Redesigning a nanobody against a cold shock domain

The surface covered by this nanobody lies mostly on the strands of a cold shock domain-containing protein from Bradyrhizobium. It offers a patch of exposed phenylalanines, bordered by arginines and aspartates. None of the designs has been made or assayed, so every structure and binding effect described here is computed.

Target sequence: MNGGKLRFYDETRGFGFIKCDDGTGDEFVHATAFQRSEIKPAIGLRLSFERAELPDGRTRAVKLRLEIA

Starting nanobody: QVQLVESGGGLVQAGGSLRLACIASGRTSSLFNMAWFRQAPGKEREFVAAIRLIIGSAYYGESVKGRFTISRDNAKNTVYLQMNRLKPEDTAVYFCAADTIPGGYMTRESQADFWGQGTQVTVSS

Here is the predicted structure of the unmutated complex.
Amino acid sequence: MNGGKLRFYDETRGFGFIKCDDGTGDEFVHATAFQRSEIKPAIGLRLSFERAELPDGRTRAVKLRLEIA
Amino acid sequence: QVQLVESGGGLVQAGGSLRLACIASGRTSSLFNMAWFRQAPGKEREFVAAIRLIIGSAYYGESVKGRFTISRDNAKNTVYLQMNRLKPEDTAVYFCAADTIPGGYMTRESQADFWGQGTQVTVSS
Repeated sequence: MNGGKLRFYDETRGFGFIKCDDGTGDEFVHATAFQRSEIKPAIGLRLSFERAELPDGRTRAVKLRLEIA
Repeated sequence: QVQLVESGGGLVQAGGSLRLACIASGRTSSLFNMAWFRQAPGKEREFVAAIRLIIGSAYYGESVKGRFTISRDNAKNTVYLQMNRLKPEDTAVYFCAADTIPGGYMTRESQADFWGQGTQVTVSS
């Protein structure tokens, strides 16, 4: 399972980046992933997520869940 | 419509340094990633380094990791490649590439939407 911390979010354009715990860098996330998961985006949120593959082989985060201690 | 223009190539002795620049013009607000690729004579085009323009995070090919640094200046729509400790094996035409897909790094040439004309880098022993 993939986990990370939301470190950037642009409310106007509706996307952000999650800094991944596994050291692979930043994963892209669209506002619709937050909407479908019923999570309000906020910088610093800890999230678990799945990666969905785009047609060109790149990925984005989907199916977000809050990682609460 | 985006145009990419590379500069900074040239001849350098092994162990030396060069800094390449790639200036983007046109509809640059649509760009998400920029990258450098290189092609030596008789070889396939090879991934060198990529950067996500919005957050500035970078990813490097294994052969250049630790020696090259990709960076950006969004105010100038410019991406740089600082190349240190150059080797004869780094001799190639270096191409700037850009895409409009918000996602992972642009590490494959098939992912690029726009290309520059290339700049020659020659490293003599």

Residues are numbered sequentially along each chain, without an antibody numbering scheme. In the starting model, binder residues F32 in CDR1, R52, I54 and I55 in CDR2, and P102 in CDR3 together cover the target's F8, F15, F17 and F28. CDR3 also reaches the target's D56 and R58. Each round alters the best design so far, and every replacement is in the binder.

Round 1 makes N33→Y in CDR1, which is predicted to impair binding. The asparagine only grazes the target's R58, and with tyrosine the complex cannot be modelled reliably. There may be too little room for a ring here.

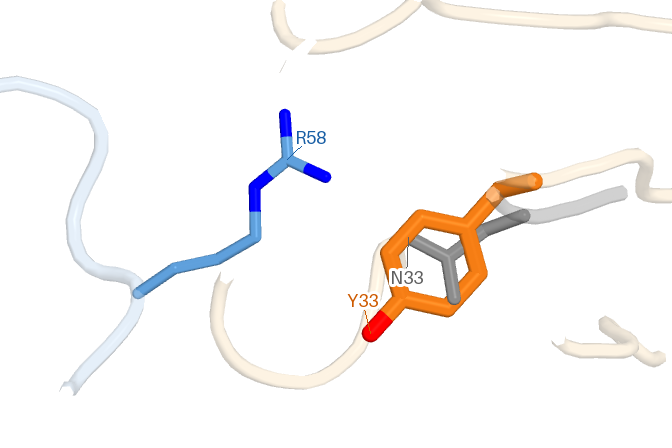
N33→Y near the target's R58, with the old side chain in gray, the new one in orange and target residues in blue. Only one of the repeated predictions is pictured each time, with dashes for its possible hydrogen bonds; the text counts only contacts that most of the models share.

In round 2, D99→Q in CDR3 is also predicted to impair binding. The aspartate forms a salt bridge with the target's R58, and the variant has no dependable docked position. Glutamine can make hydrogen bonds but lacks the negative charge, which is probably what matters.

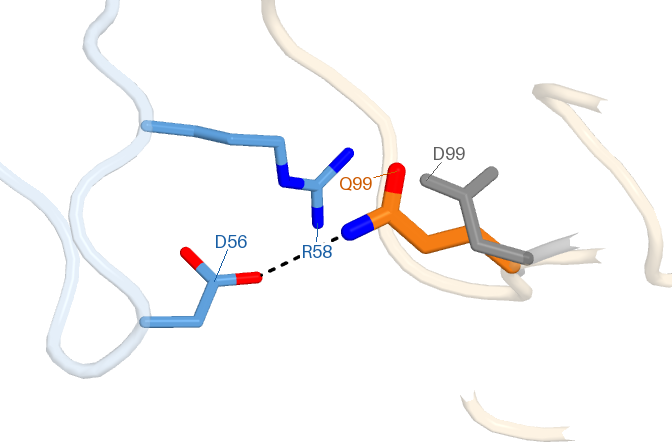
D99→Q beside the target's D56 and R58.

P102→K in CDR3, in round 3, leaves predicted binding about the same. Proline rests against the target's F28. Lysine keeps that contact, reaches F15 and hydrogen-bonds through its backbone to R60, while the binder's F32 gains F17 and F28. The added contacts bring no clear benefit, and proline stays.

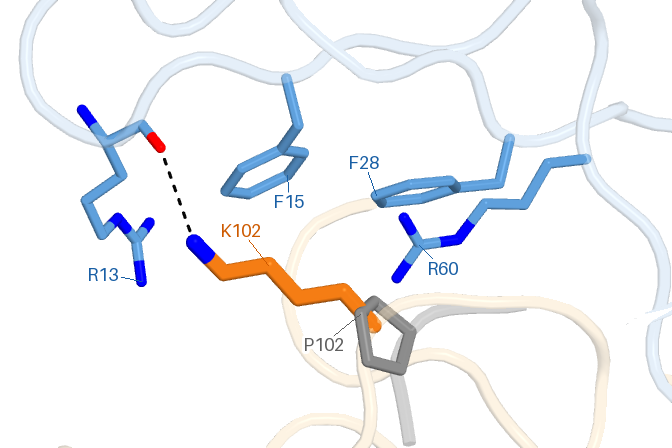
P102→K with the target's R13, F15, F28 and R60.

Round 4 introduces G103→D in CDR3 and is predicted to improve binding. Glycine hardly meets the target, whereas aspartate lies against the target's L54 and R60, forms a salt bridge with R60 and makes a backbone hydrogen bond to R58. A side chain here appears to use space that glycine left empty. This becomes the best design so far.

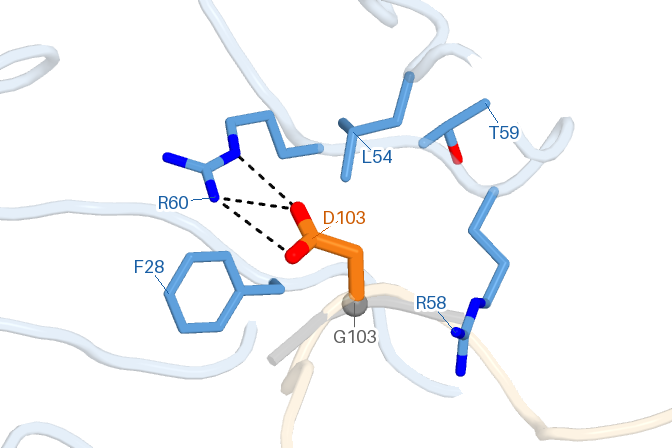
G103→D among the target's F28, L54, R58, T59 and R60.

With S57→K in CDR2, round 5 is predicted to impair binding greatly. Serine sits at the fringe of the target's R7 and D26, and lysine yields no trustworthy complex. Although lysine could in principle pair with D26, its length and the nearby positive charge of R7 may count against it.

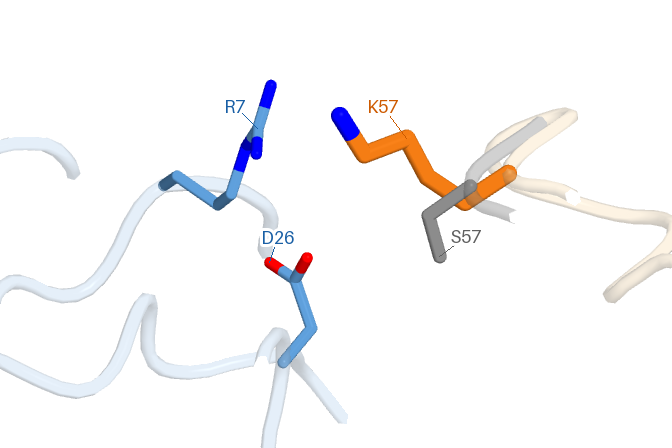
S57→K near the target's R7 and D26.

Round 6 tries F32→Q in CDR1, and the prediction is a large impairment of binding. The phenylalanine lies against the target's R13 and F15, and with glutamine the binder finds no convincing placement. In this version of the interface, the ring seems to supply support that a polar amide cannot.

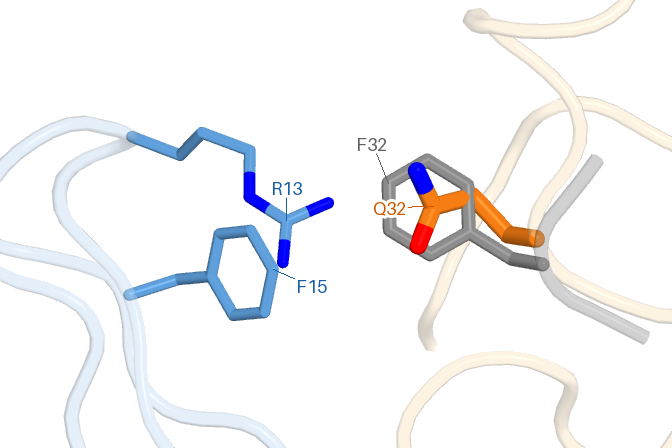
F32→Q beside the target's R13 and F15.

G104→S in CDR3, the replacement in round 7, is predicted to impair binding. Both residues merely brush the target's R58 and T59, but their neighbors shift. The binder's D103 loses its backbone hydrogen bond to R58 while I101 and Q111 gain such bonds, and the binder's I54 leaves F17. Glycine may allow a loop shape that serine disturbs.

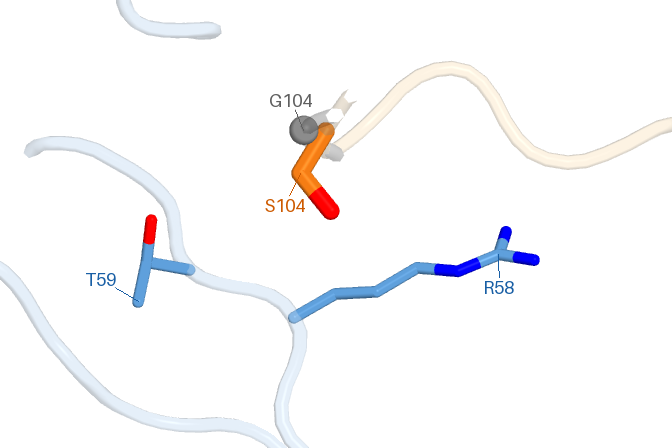
G104→S next to the target's R58 and T59.

Round 8 combines F32→Q/R52→I, in CDR1 and CDR2, and is predicted to improve binding greatly. Q32 gives up the target's F15 and only skims R13. I52 keeps the arginine's contact with F17 but loses its hydrogen bond to the backbone of D26. In CDR3, P102 now meets the target's F15, Y105 meets G25, and the backbone bond to R58 passes from D103 to G104.

Because F32→Q alone was strongly unfavorable, R52→I accounts for the reversal, perhaps by placing a compact, uncharged side chain on the aromatic patch. R52→I is not tried alone, so whether Q32 helps is unknown. Both replacements are carried forward.

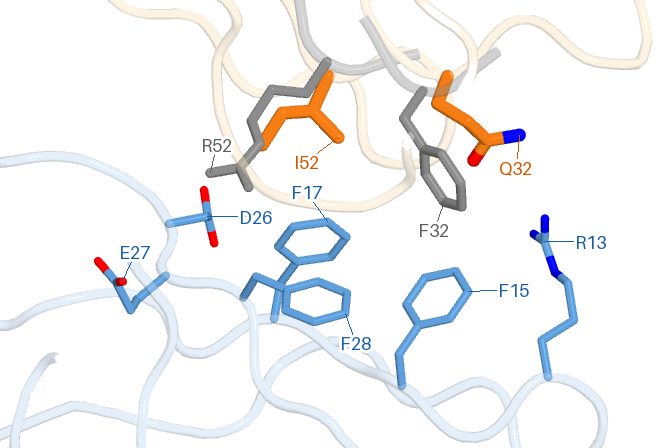
F32→Q/R52→I with the target's R13, F15, F17, D26 and F28.

In round 9, Q111→N in CDR3 is predicted to impair binding severely. Asparagine retains the hydrogen bond to the backbone of the target's D56 and the contact with R58, but no longer nestles against D56. Shorter reach may be responsible, though so small a change in contacts does not explain the size of the effect.

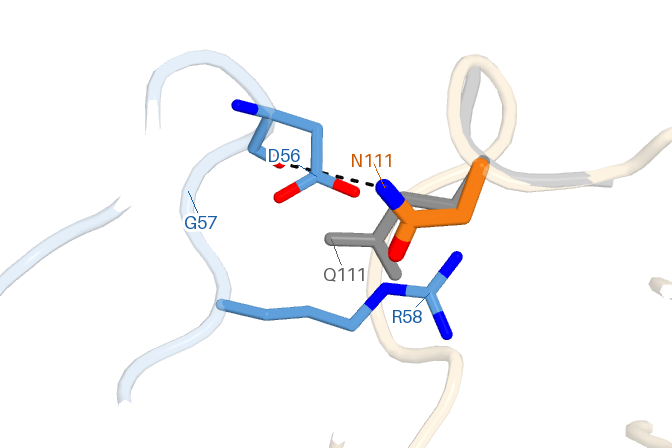
Q111→N by the target's D56, G57 and R58.

Round 10 reverses a charge in CDR3 with D103→R, which is predicted to improve binding. The aspartate pairs with the target's R60 but also sits close to the like charge of D56. Arginine forms a salt bridge with D56 instead and extends along the target's F28, L54 and R58. Relief of repulsion is a plausible contributor, and R103 joins the best design so far.

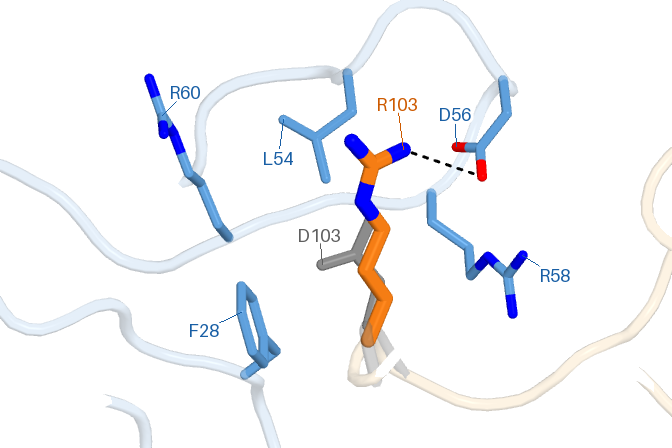
D103→R among the target's F28, L54, D56, R58 and R60.

Binding is predicted to be impaired by Q32→W, the CDR1 replacement in round 11. Glutamine makes little contact, while tryptophan settles on the target's F15 and the binder's P102 loses its hold there. The two side chains may be competing for the same ring.

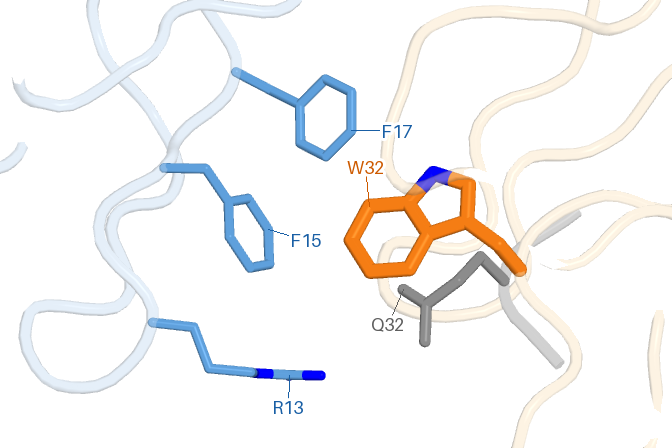
Q32→W near the target's R13, F15 and F17.

Round 12 makes I55→D in CDR2, with a severe predicted impairment of binding. Isoleucine fits against the target's F8, F17 and D26, and the aspartate variant cannot be docked with confidence. It would put a negative charge against aromatic rings and beside another aspartate, both likely to be costly.

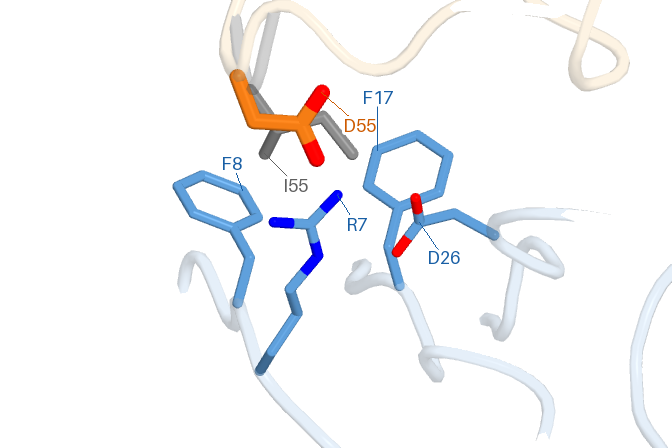
I55→D, laid onto the earlier design's pose, with the target's R7, F8, F17 and D26.

Y105→G in CDR3, in round 13, is predicted to impair binding greatly. Tyrosine covers the target's G25 and hydrogen-bonds to the backbone of D26, and glycine does neither. The binder's Y59 takes over a bond to that backbone and S57 gains one to R7, but these apparently cannot make up for the tyrosine.

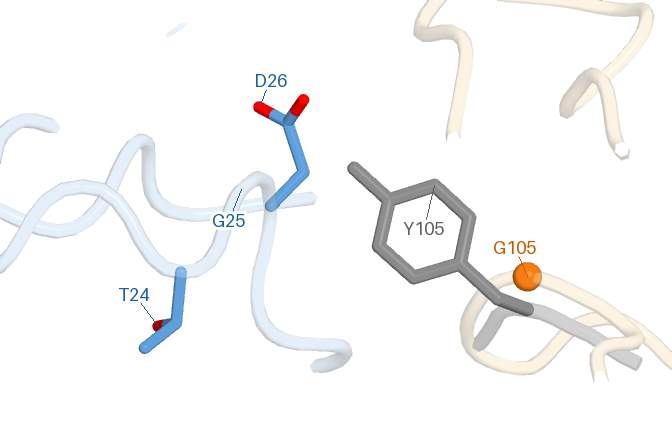
Y105→G beside the target's T24, G25 and D26.

For S57→R in CDR2, round 14 predicts much impaired binding. In the best design so far, serine hydrogen-bonds to the target's D26. Arginine loses this bond and brings its charge close to the target's R7, and the binder's Y105 loses its own bond to D26. As with lysine, a long positive side chain seems ill suited here.

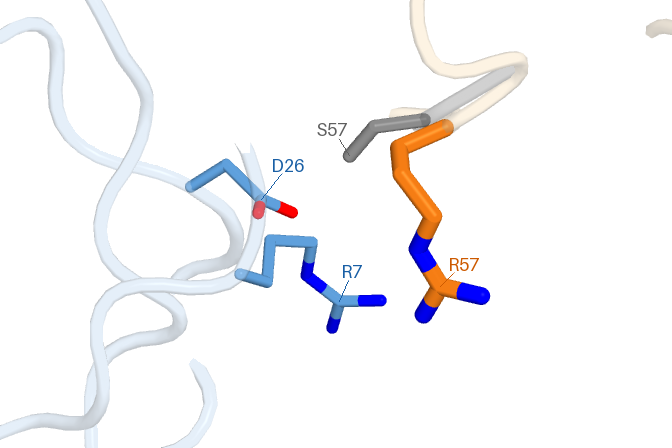
S57→R with the target's R7 and D26.

Round 15 pairs I54→R/G104→F, in CDR2 and CDR3, and is predicted to impair binding sharply. Beforehand, the binder's I54 touches the target's F8 and G104 makes a backbone hydrogen bond to R58. Afterward, no reliable complex emerges. Charge on the aromatic patch or bulk in the loop could be responsible, and the two cannot be separated.

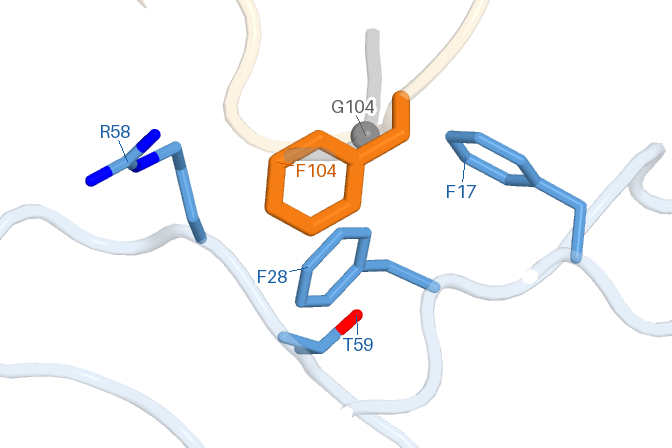
G104→F, one replacement of the pair, with the target's F17, F28, R58 and T59.

In round 16, I54→F/I55→L in CDR2 is predicted to impair binding greatly. F54 reaches the target's F15 and F17 as well as F8, and L55 keeps the partners of isoleucine. The binder's R108 even gains a salt bridge with the target's E53, although S57 lies less closely against D26. These contacts do not explain the loss, and neither replacement can be singled out.

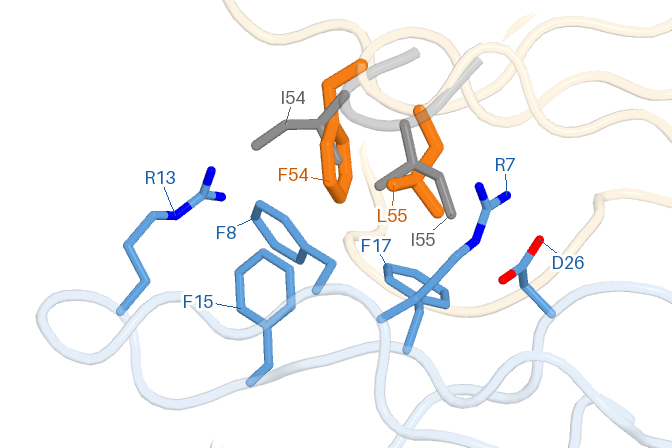
I54→F/I55→L with the target's F8, F15, F17 and D26.

Round 17 tests I55→Q in CDR2, and a large impairment of binding is predicted. Glutamine still touches the target's F8 and F17, but neither it nor the binder's S57 remains snug against D26. Since a neutral amide fares badly, as aspartate did, this position probably needs a nonpolar side chain.

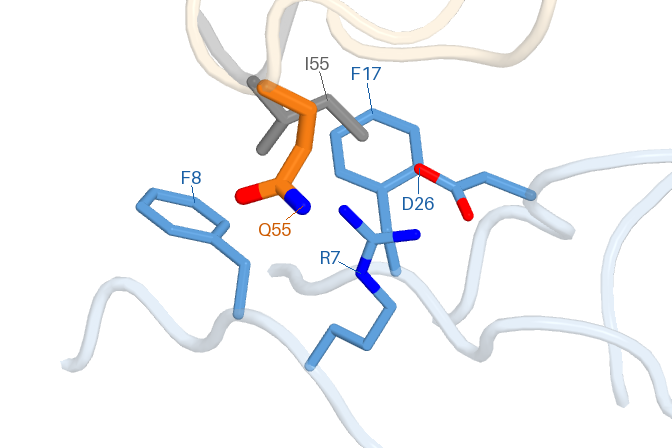
I55→Q with the target's R7, F8, F17 and D26.

R103→N in CDR3, in round 18, makes little difference to predicted binding. Asparagine keeps contact with the target's R58 but gives up F28, L54 and the salt bridge with D56. Meanwhile, the binder's P102 picks up F28 and Q111 moves against D56. The salt bridge thus looks dispensable, suggesting that round 10 gained mainly by removing a negative charge. R103 is retained.

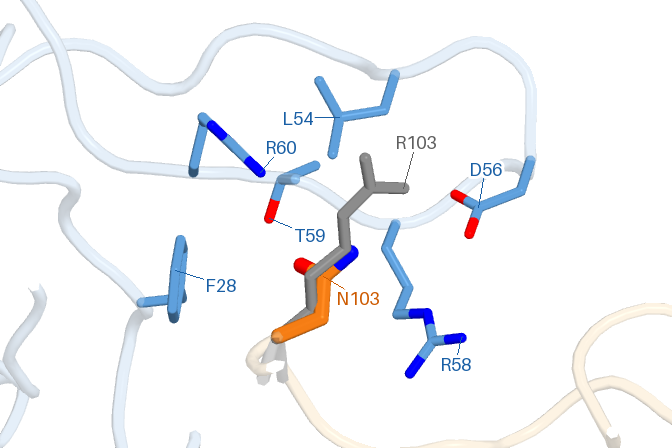
R103→N among the target's F28, L54, D56, R58 and R60.

Round 19 makes N33→R/P102→N, in CDR1 and CDR3, and is predicted to impair binding severely. N33 had been at the edge of the target's R58 and P102 against F15, and the variant has no credible bound arrangement. Repulsion between R33 and R58, or loss of the proline contact, might contribute, but neither is isolated.

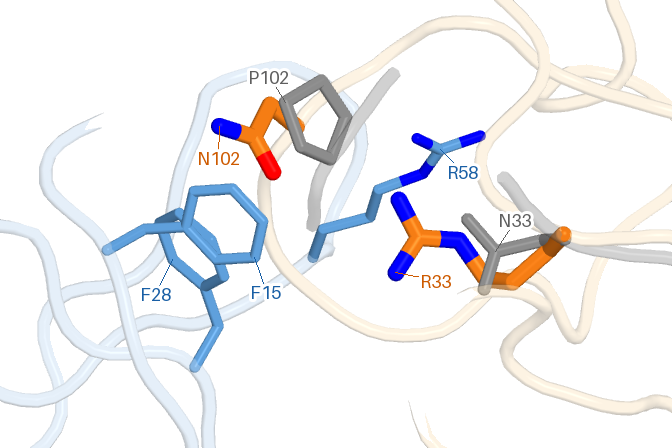
N33→R/P102→N with the target's F15, F28 and R58.

The best design overall comes from round 10 and differs from the start by F32→Q/R52→I/G103→R. Its interface is modelled with confidence, and its binding is predicted to be greatly improved.

Final nanobody: QVQLVESGGGLVQAGGSLRLACIASGRTSSLQNMAWFRQAPGKEREFVAAIILIIGSAYYGESVKGRFTISRDNAKNTVYLQMNRLKPEDTAVYFCAADTIPRGYMTRESQADFWGQGTQVTVSS

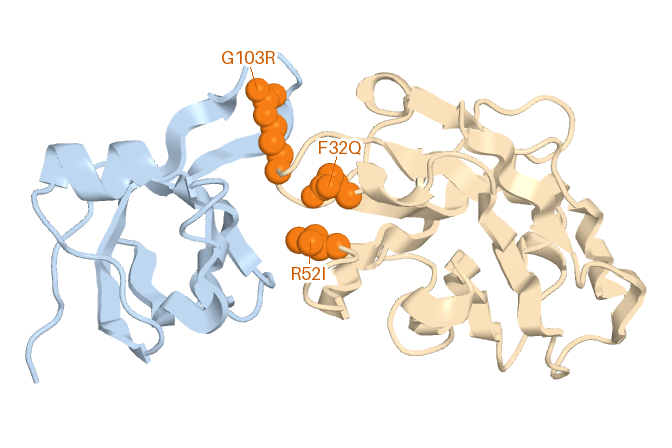
The whole final complex, with the target in pale blue, the binder in pale orange and side chains that differ from the start as orange spheres.

For this target, the predictions favor compact nonpolar side chains over F8, F15 and F17, supplied by the binder's I52, I54, I55 and P102. Around the target's G25 and D26, they favor a small serine at binder position 57 and tyrosine at 105. At the target's D56 and R58, they favor aspartate at binder position 99 for its salt bridge, glycine at 104 and the full length of glutamine at 111. Binder position 103 does about equally well with arginine or asparagine, and less well with aspartate or glycine.

The predictions argue against polar side chains at binder position 55, long positive ones at 57, bulky ones at 33, and tryptophan at 32 once I52 is present. They also show that added contacts need not improve a design, and that a replacement can fare very differently depending on its partner.